Designing a minibinder for a ParB family partition protein

The target is a ParB/RepB/Spo0J family partition protein from Eubacteriales, or possibly one domain of it. The site spans helices, strands and loops, with two neighboring methionines and several arginines.

Target sequence: MTNISINKLHEFRDHPYQVLDNEEMNSLIESVQQQGIMMPLIVRPLEGTTDEYEIISGHRRFRAAQKAGLAEVPAFIRPVSRDEAAIMVVDSNLHREHLLPSEKAFAYKLKAEALKHQGQRTDLTSEQLAPKLSTELIAEQEGTSKDTVKRYIRLTKLISDILKMVDEQRIAFSVGVELSYLTEYEQQDLFEAIELEDKTPSLSQAIHMKKLSQSG

The starting design is a helical, 72-residue minibinder: MSEIEEYEYMDKMADISEENGIYGIIAKKKPKNAEEYIKVVEKIIESEKYKHLRKEFEKVIEEYRELKKKNQ

Co-folded model of the target and the binder:
């Protein structure tokens, strides 16, 4: 267990879960100000450095420590690869009851890419083991279908403004998946139309837009 | 079960606690391990104010207990 300078800690790149500046964060900041950090963070060493670390768990504690003005935080250092860490980051919160569709989408994407990279580096061959697609592994672990995992990952192709509407339940999940097939410019045009008319597309309208986009 | 593995379960419970504004309550009790953390949580989720958190904490607690059984 090591105290690490807050200036040497970095949020995990592509961390999929939101850290909100809400009432609960204010409560956490007050606790950290009065008692310090009770639960050490979990971090990994950054490649190419001797004293810098990337956070695996404790992003809320990190933000609270910054806002409380702490110089150092206690941490457990895990000497793991970036791909191993990505899986740990995702798995720490994936089963939370109140995950947003966007959080789940980026979590599945991050884990799928990490699993894919691990398969490539470990040289898993057909002679010894049949390789599994990363989305199949995630689906098995989550008790869901491969198609469902792929649909969540597809959602990451939405521009942020439309993805936010999916999170706010202004656009249904299935509608968002269909809209993710539109080009970025088509999605921006759609967002402007939604804002002007204060109407969101139905599933049938989204399917139609997708078909038109794919045909030219 | 290694010290790091136990911390990982305490950390999962800490994430839930932080998100729901009860981290400070638990910090005052200074739980030293996952078992002590669970005891504090179990008292908190008996209250009307926090009983809605039971399901989310129980998922983590059950995983911890299953892993501990395997390591007996």
């Amino acid at each position: 267990m090591t105290n690490i300078s807050i200036n040497k800690l970095h949020e995990f790149r592509d961390h999929p879960y939101q850290v909100l500046d809400n009432e609960e964060m204010n409560s956490l900041i007050e606790s950290v100000q009065q008692q310090g950090i009770m639960m050490p963070l979990i971090v990994r060493p950054l490649e190419g450095t001797t004293d810098e670390y990337e956070i695996i768990s404790g992003h809320r504690r990190f933000r609270a420590a910054q806002k409380a003005g702490l110089a150092e935080v206690p941490a457990f250092i895990r000497p793991v690869s970036r791909d191993e860490a990505a899986i740990m980051v995702v798995d720490s919160n994936l089963h939370r009851e109140h995950l947003l569709p966007s959080e789940k989408a980026f979590a599945y994407k991050l884990k799928a890419e990490a699993l894919k990279h691990q398969g490539q580096r470990t040289d898993l061959t057909s002679e010894q083991l049949a390789p599994k697609l990363s989305t199949e592994l995630i689906a098995e672990q989550e008790g869901t279908s491969k198609d469902t995992v792929k649909r969540y990952i597809r959602l990451t192709k939405l521009i942020s403004d439309i993805l936010k509407m999916v999170d706010e339940q202004r656009i249904a999940f299935s509608v968002g998946v269909e809209l993710s097939y539109l080009t970025e410019y088509e999605q921006q045009d759609l967002f402007e139309a939604i804002e002007l008319e204060d109407k969101t597309p139905s599933l049938s309208q989204a399917i139609h837009m997708k078909k038109l986009s794919q045909s030219g | 079960m290694s010290e790091i593995e136990e911390y990982e379960y305490m950390d999962k419970m800490a994430d839930i606690s932080e998100e729901n504004g009860i981290y400070g309550i638990i910090a005052k009790k200074k739980p030293k391990n996952a078992e002590e953390y669970i005891k504090v949580v179990e008292k908190i989720i008996e209250s009307e104010k926090y009983k809605h958190l039971r399901k989310e904490f129980e998922k983590v607690i059950e995983e911890y207990r299953e892993l501990k059984k395997k390591n007996q």

All structures and outcomes here are computed, not measured. Each design modifies the running best, and its swaps carry forward only if the prediction improves.

1. What happens when binder Ala27, resting against target Met38 from helix 2, becomes Arg? Predicted binding is about the same. Arg27 keeps that contact and hydrogen bonds to target Ser31, Gln35 and Gly36, but binder Tyr23 loses a backbone bond, perhaps offsetting the gain.

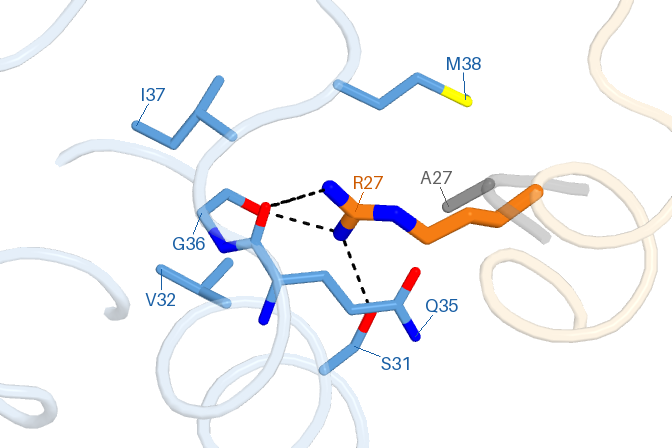
Binder Ala27 (gray) to Arg (orange), with target residues including Ser31, Gln35 and Met38 in blue. Throughout, dashed lines are the polar contacts of just the one model drawn; the text follows the consensus of the predictions, so the two can differ.

2. What about Gly24 to Pro with Tyr37 to Asp? The glycine grazes target Ser31 and Gln35, and the tyrosine both methionines. This design is predicted to bind far worse. Pro24 meets target Ser27 and Ser31, but helix 1 loses contacts. Proline may distort helix 2, or removing the aromatic ring may loosen the fold.

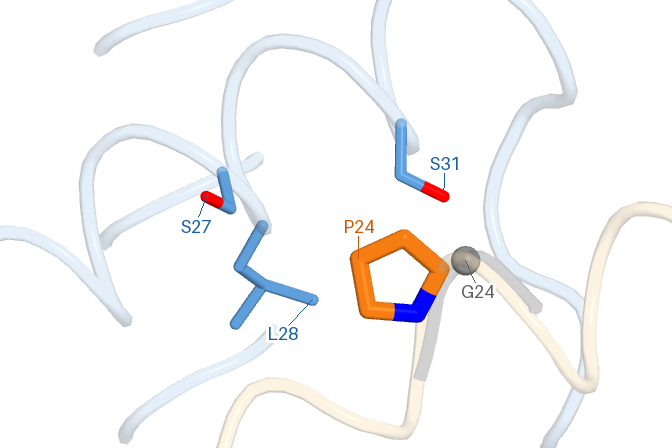
Gly24 to Pro, near target Ser27, Leu28 and Ser31.

3. How does Asp11 to Tyr fare alongside Gly24 to Asn? Unlike the peripheral glycine, Asp11 in helix 1 touches target Ile42, hydrogen bonds to Ser57 and pairs with Arg61. Predicted binding is far worse, with no reliable placement of the binder. Losing the aspartate's polar interactions is a plausible cause, though neither swap is isolated.

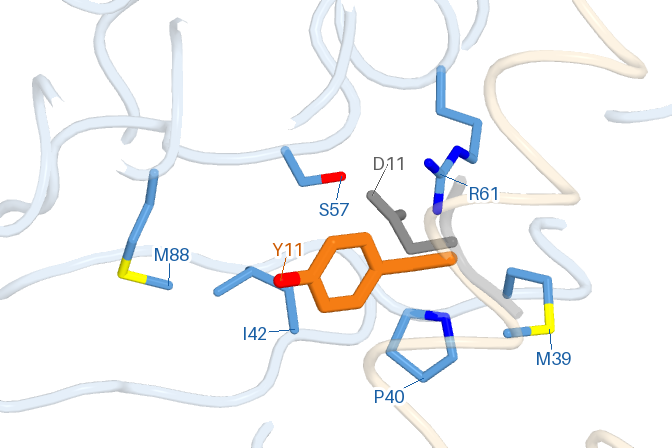
Asp11 to Tyr, near target Ile42, Ser57 and Arg61.

4. What if Glu3, which brushes target Phe76, becomes Phe, and Ala14, against target Met39, becomes Gln? The prediction hardly moves. Phe3 leans on Phe76 and Gln14 stays on Met39, while gains and losses elsewhere may cancel.

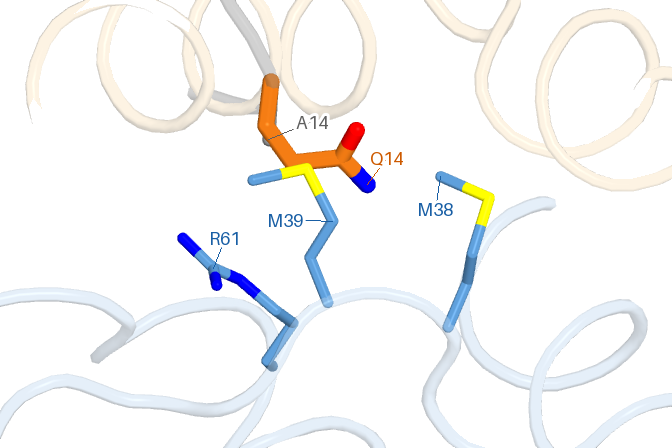
Ala14 to Gln, near target Met38, Met39 and Arg61.

5. What does Gly21 to Ser do, in a binder loop skimming target Glu24 and Ser27? The design is predicted to bind far worse and finds no convincing fit. Such faint contacts cannot explain that, but the turn may need a backbone shape that favors glycine.

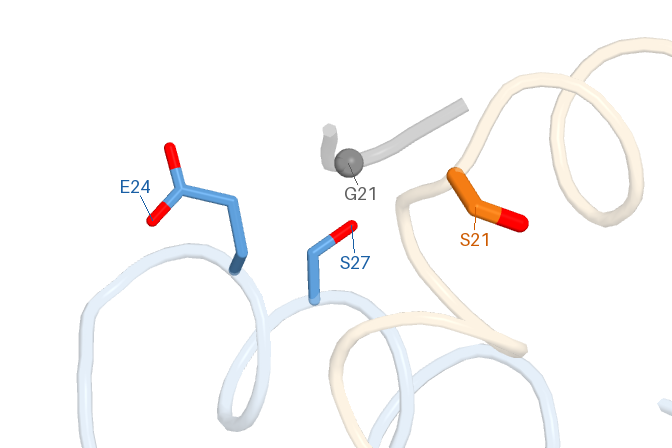
Gly21 to Ser, overlaid on the earlier pose near target Glu24 and Ser27.

6. How about Glu19 to Val with Lys59 to Ile? Glu19 forms salt bridges with target Arg60 and Arg96, while Lys59 just reaches target His95. The pair is predicted to bind far worse, leaving the complex uncertain. Removing an acid between two arginines is the likelier cause, but Ile59 could contribute.

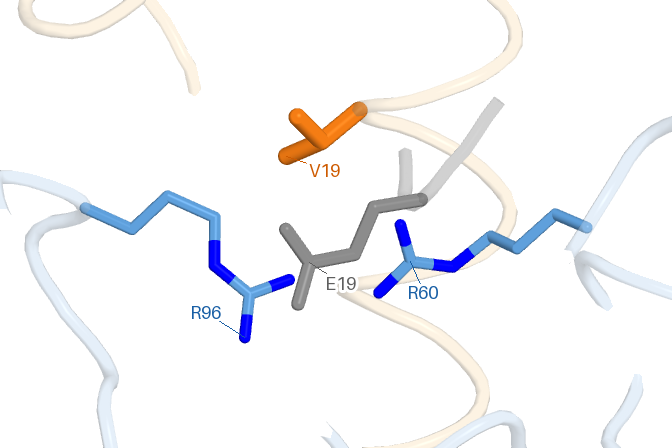
Glu19 to Val, overlaid on the earlier pose near target Arg60 and Arg96.

7. What follows from Glu8 to Gly and Ala14 to Thr, both in helix 1? Glu8 pairs with target Arg78, and Ala14 touches target Met39. This design is predicted to bind better and becomes the running best. Gly8 makes no lasting contact, Thr14 stays on Met39, and binder Lys12 and Ile26 reach target His95 and Met38, respectively. Threonine may fill the space better, or losing the salt bridge may let the helix resettle.

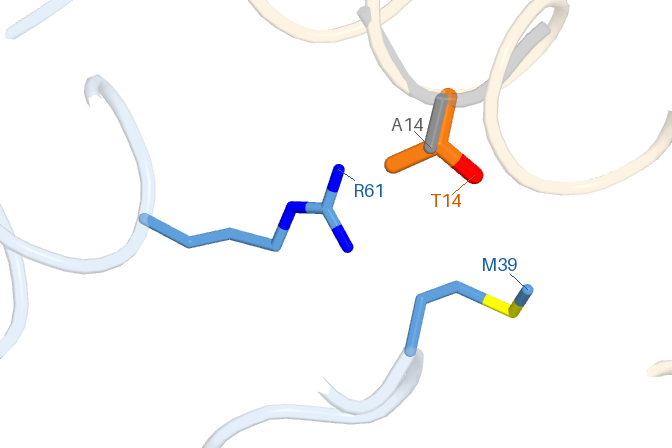
Ala14 to Thr, near target Met39 and Arg61.

8. What if Thr14, on target Met39, becomes Gln, while loop residue Pro31, on target Met38, becomes Leu? Modelled binding is far worse. Gln14 holds its contact, but binder positions 23, 26 and 31 all stop packing against Met38. Since design 4 tolerates Gln14, suspicion falls on losing the rigid proline, though that swap is not tested alone.

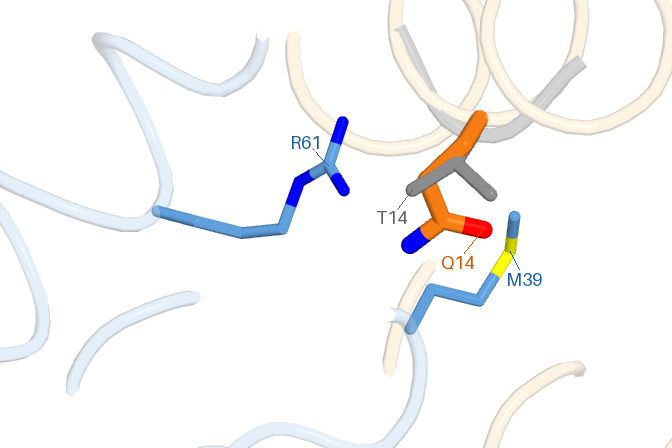
Thr14 to Gln, near target Met39 and Arg61.

9. How does Ala27 to Arg, beside target Met38, behave with Gly8 and Thr14 in place? It is predicted to bind far worse. Arg27 bonds much as in design 1, but binder Lys12 leaves target His95, and binder Asp15 trades target Arg61 for Arg60. The bulky arginine may disturb how this version sits.

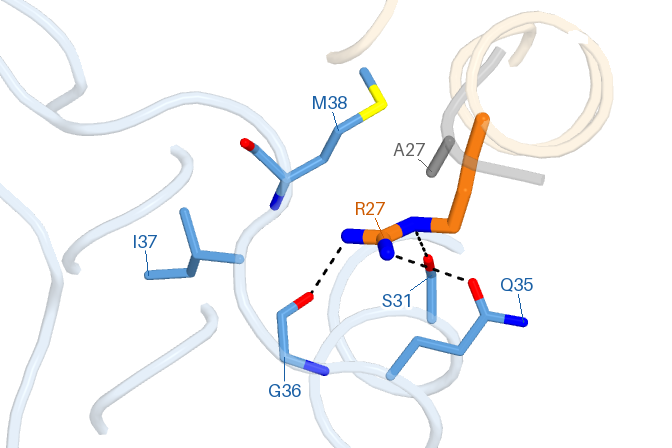
Ala27 to Arg, near target Ser31, Gln35 and Gly36.

10. What comes of Tyr23 to Lys in helix 2? The tyrosine lies against target Leu28, Ser31 and Met38 and bonds to Met38's backbone. Predicted binding is far worse, with no dependable pose. A flexible, charged lysine probably cannot replace the ring's broad surface and well-placed hydroxyl.

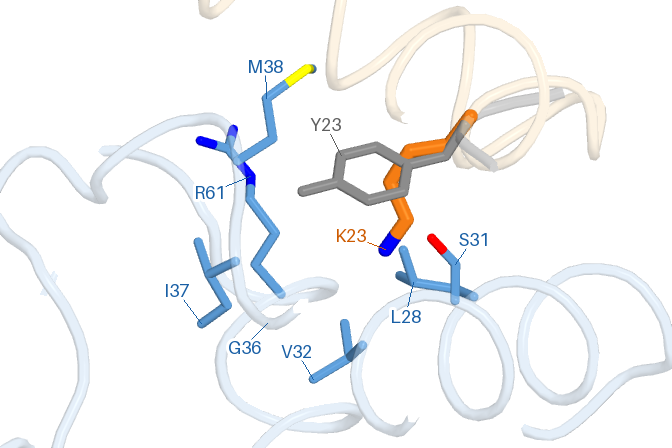
Tyr23 to Lys, overlaid on the earlier pose near target Leu28, Ser31 and Met38.

11. What happens when Asp15, salt-bridged from helix 1 to target Arg61, becomes Thr? The design is predicted to bind better and takes over as the running best. Thr15 touches target Asn93 and hydrogen bonds to target His95, which also gains contacts with binder Lys12 and Ile16. The charge may be dispensable because binder Asp11 and Glu18 already pair with Arg61.

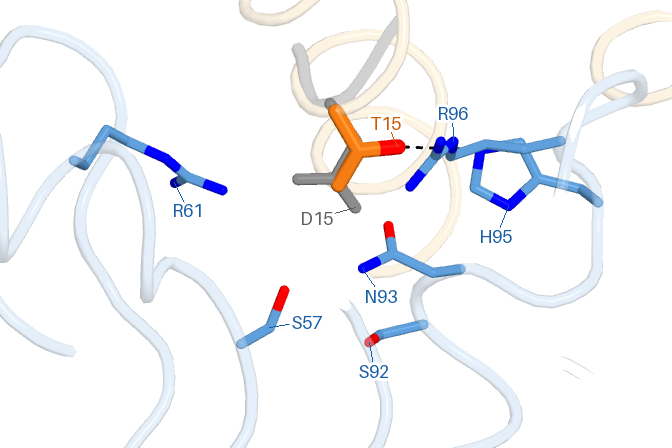
Asp15 to Thr, near target Arg61, Asn93 and His95.

12. What about Ile4 to Leu with Ala27 to Arg, which touch target Arg78 and Met38, respectively? Together they are predicted to bind worse. Leu4 keeps its contact and Arg27 adds hydrogen bonds, but binder Thr14 loses target Arg61, and Thr15 loses target Asn93 and His95. Those losses may outweigh the gains.

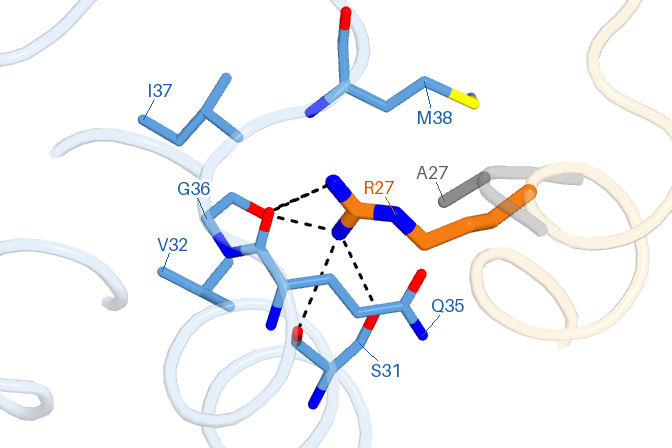
Ala27 to Arg, near target Ser31, Gln35 and Met38.

13. How does Tyr23 to Lys fare with Thr15 present? Here the tyrosine contacts target Leu28, Ser31 and Met39 and bonds to both methionines' backbones. Once more the design is predicted to bind far worse and cannot be placed with confidence. Helix 1's added contacts apparently cannot compensate.

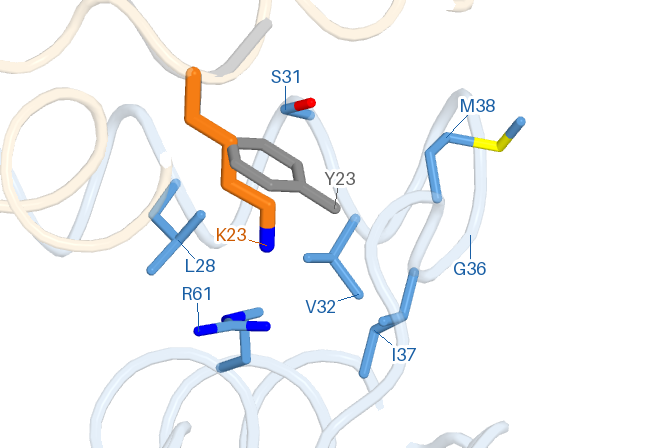
Tyr23 to Lys, overlaid on the earlier pose near target Leu28, Ser31 and Met38.

14. What does Ala27 to Arg, still at target Met38, do alone on this running best? Predicted binding is worse. Arg27 bonds as in design 12, while binder Lys12, Thr14 and Thr15 each lose a contact. Arginine thus carries a cost without Leu4, perhaps by shifting helix 1.

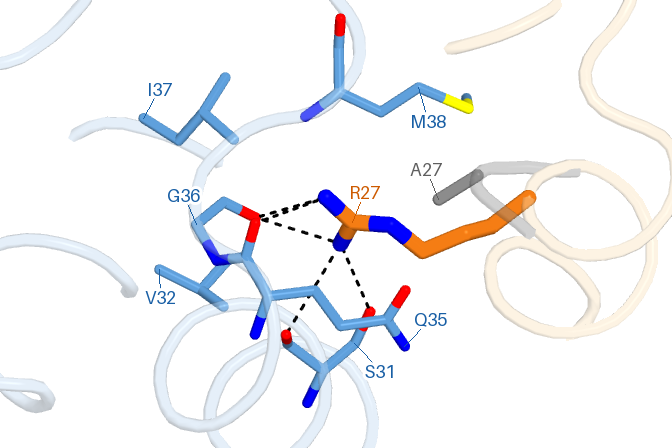
Ala27 to Arg, near target Ser31, Gly36 and Met38.

15. What if Gly8, which has no stable target contact, becomes Ile? Predicted binding is essentially unchanged. Ile8 also finds no steady partner, which probably explains the indifference.

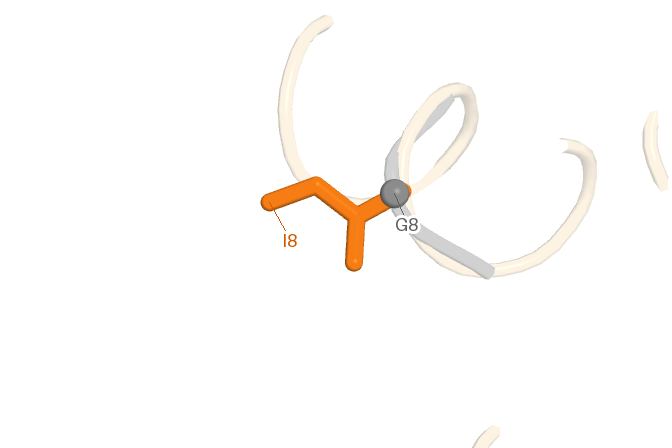
Gly8 to Ile, with no target residue close enough to draw.

The overall best is design 11, which carries Glu8 to Gly, Ala14 to Thr and Asp15 to Thr. It is predicted to bind better than the start, with a confidently modelled interface.

Final sequence: MSEIEEYGYMDKMTTISEENGIYGIIAKKKPKNAEEYIKVVEKIIESEKYKHLRKEFEKVIEEYRELKKKNQ

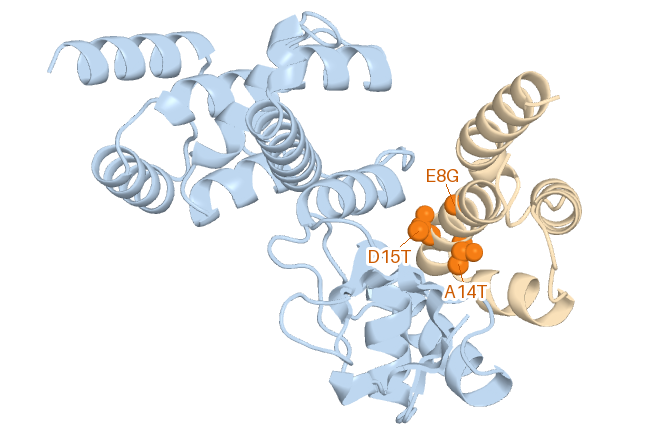
The final complex, with the target pale blue, the binder pale orange and the changed side chains as orange spheres.

The predictions favor a binder with tyrosine at position 23, against target Leu28 and the methionine loop, and acids at 11, 18 and 19 facing target Arg60, Arg61 and Arg96. Binder Tyr7 and Met10 give target Met39 hydrophobic cover. Threonine suits position 15, beside target Asn93 and His95, and fits at 14, while position 8 needs no target contact.

They also favor keeping the binder's Gly21 and a small residue at 27, where arginine adds hydrogen bonds but never improves predicted binding. Lysine at 23 is best avoided. Paired swaps suggest, less firmly, that the binder should keep Asp11, Glu19, Gly24, Pro31 and Tyr37.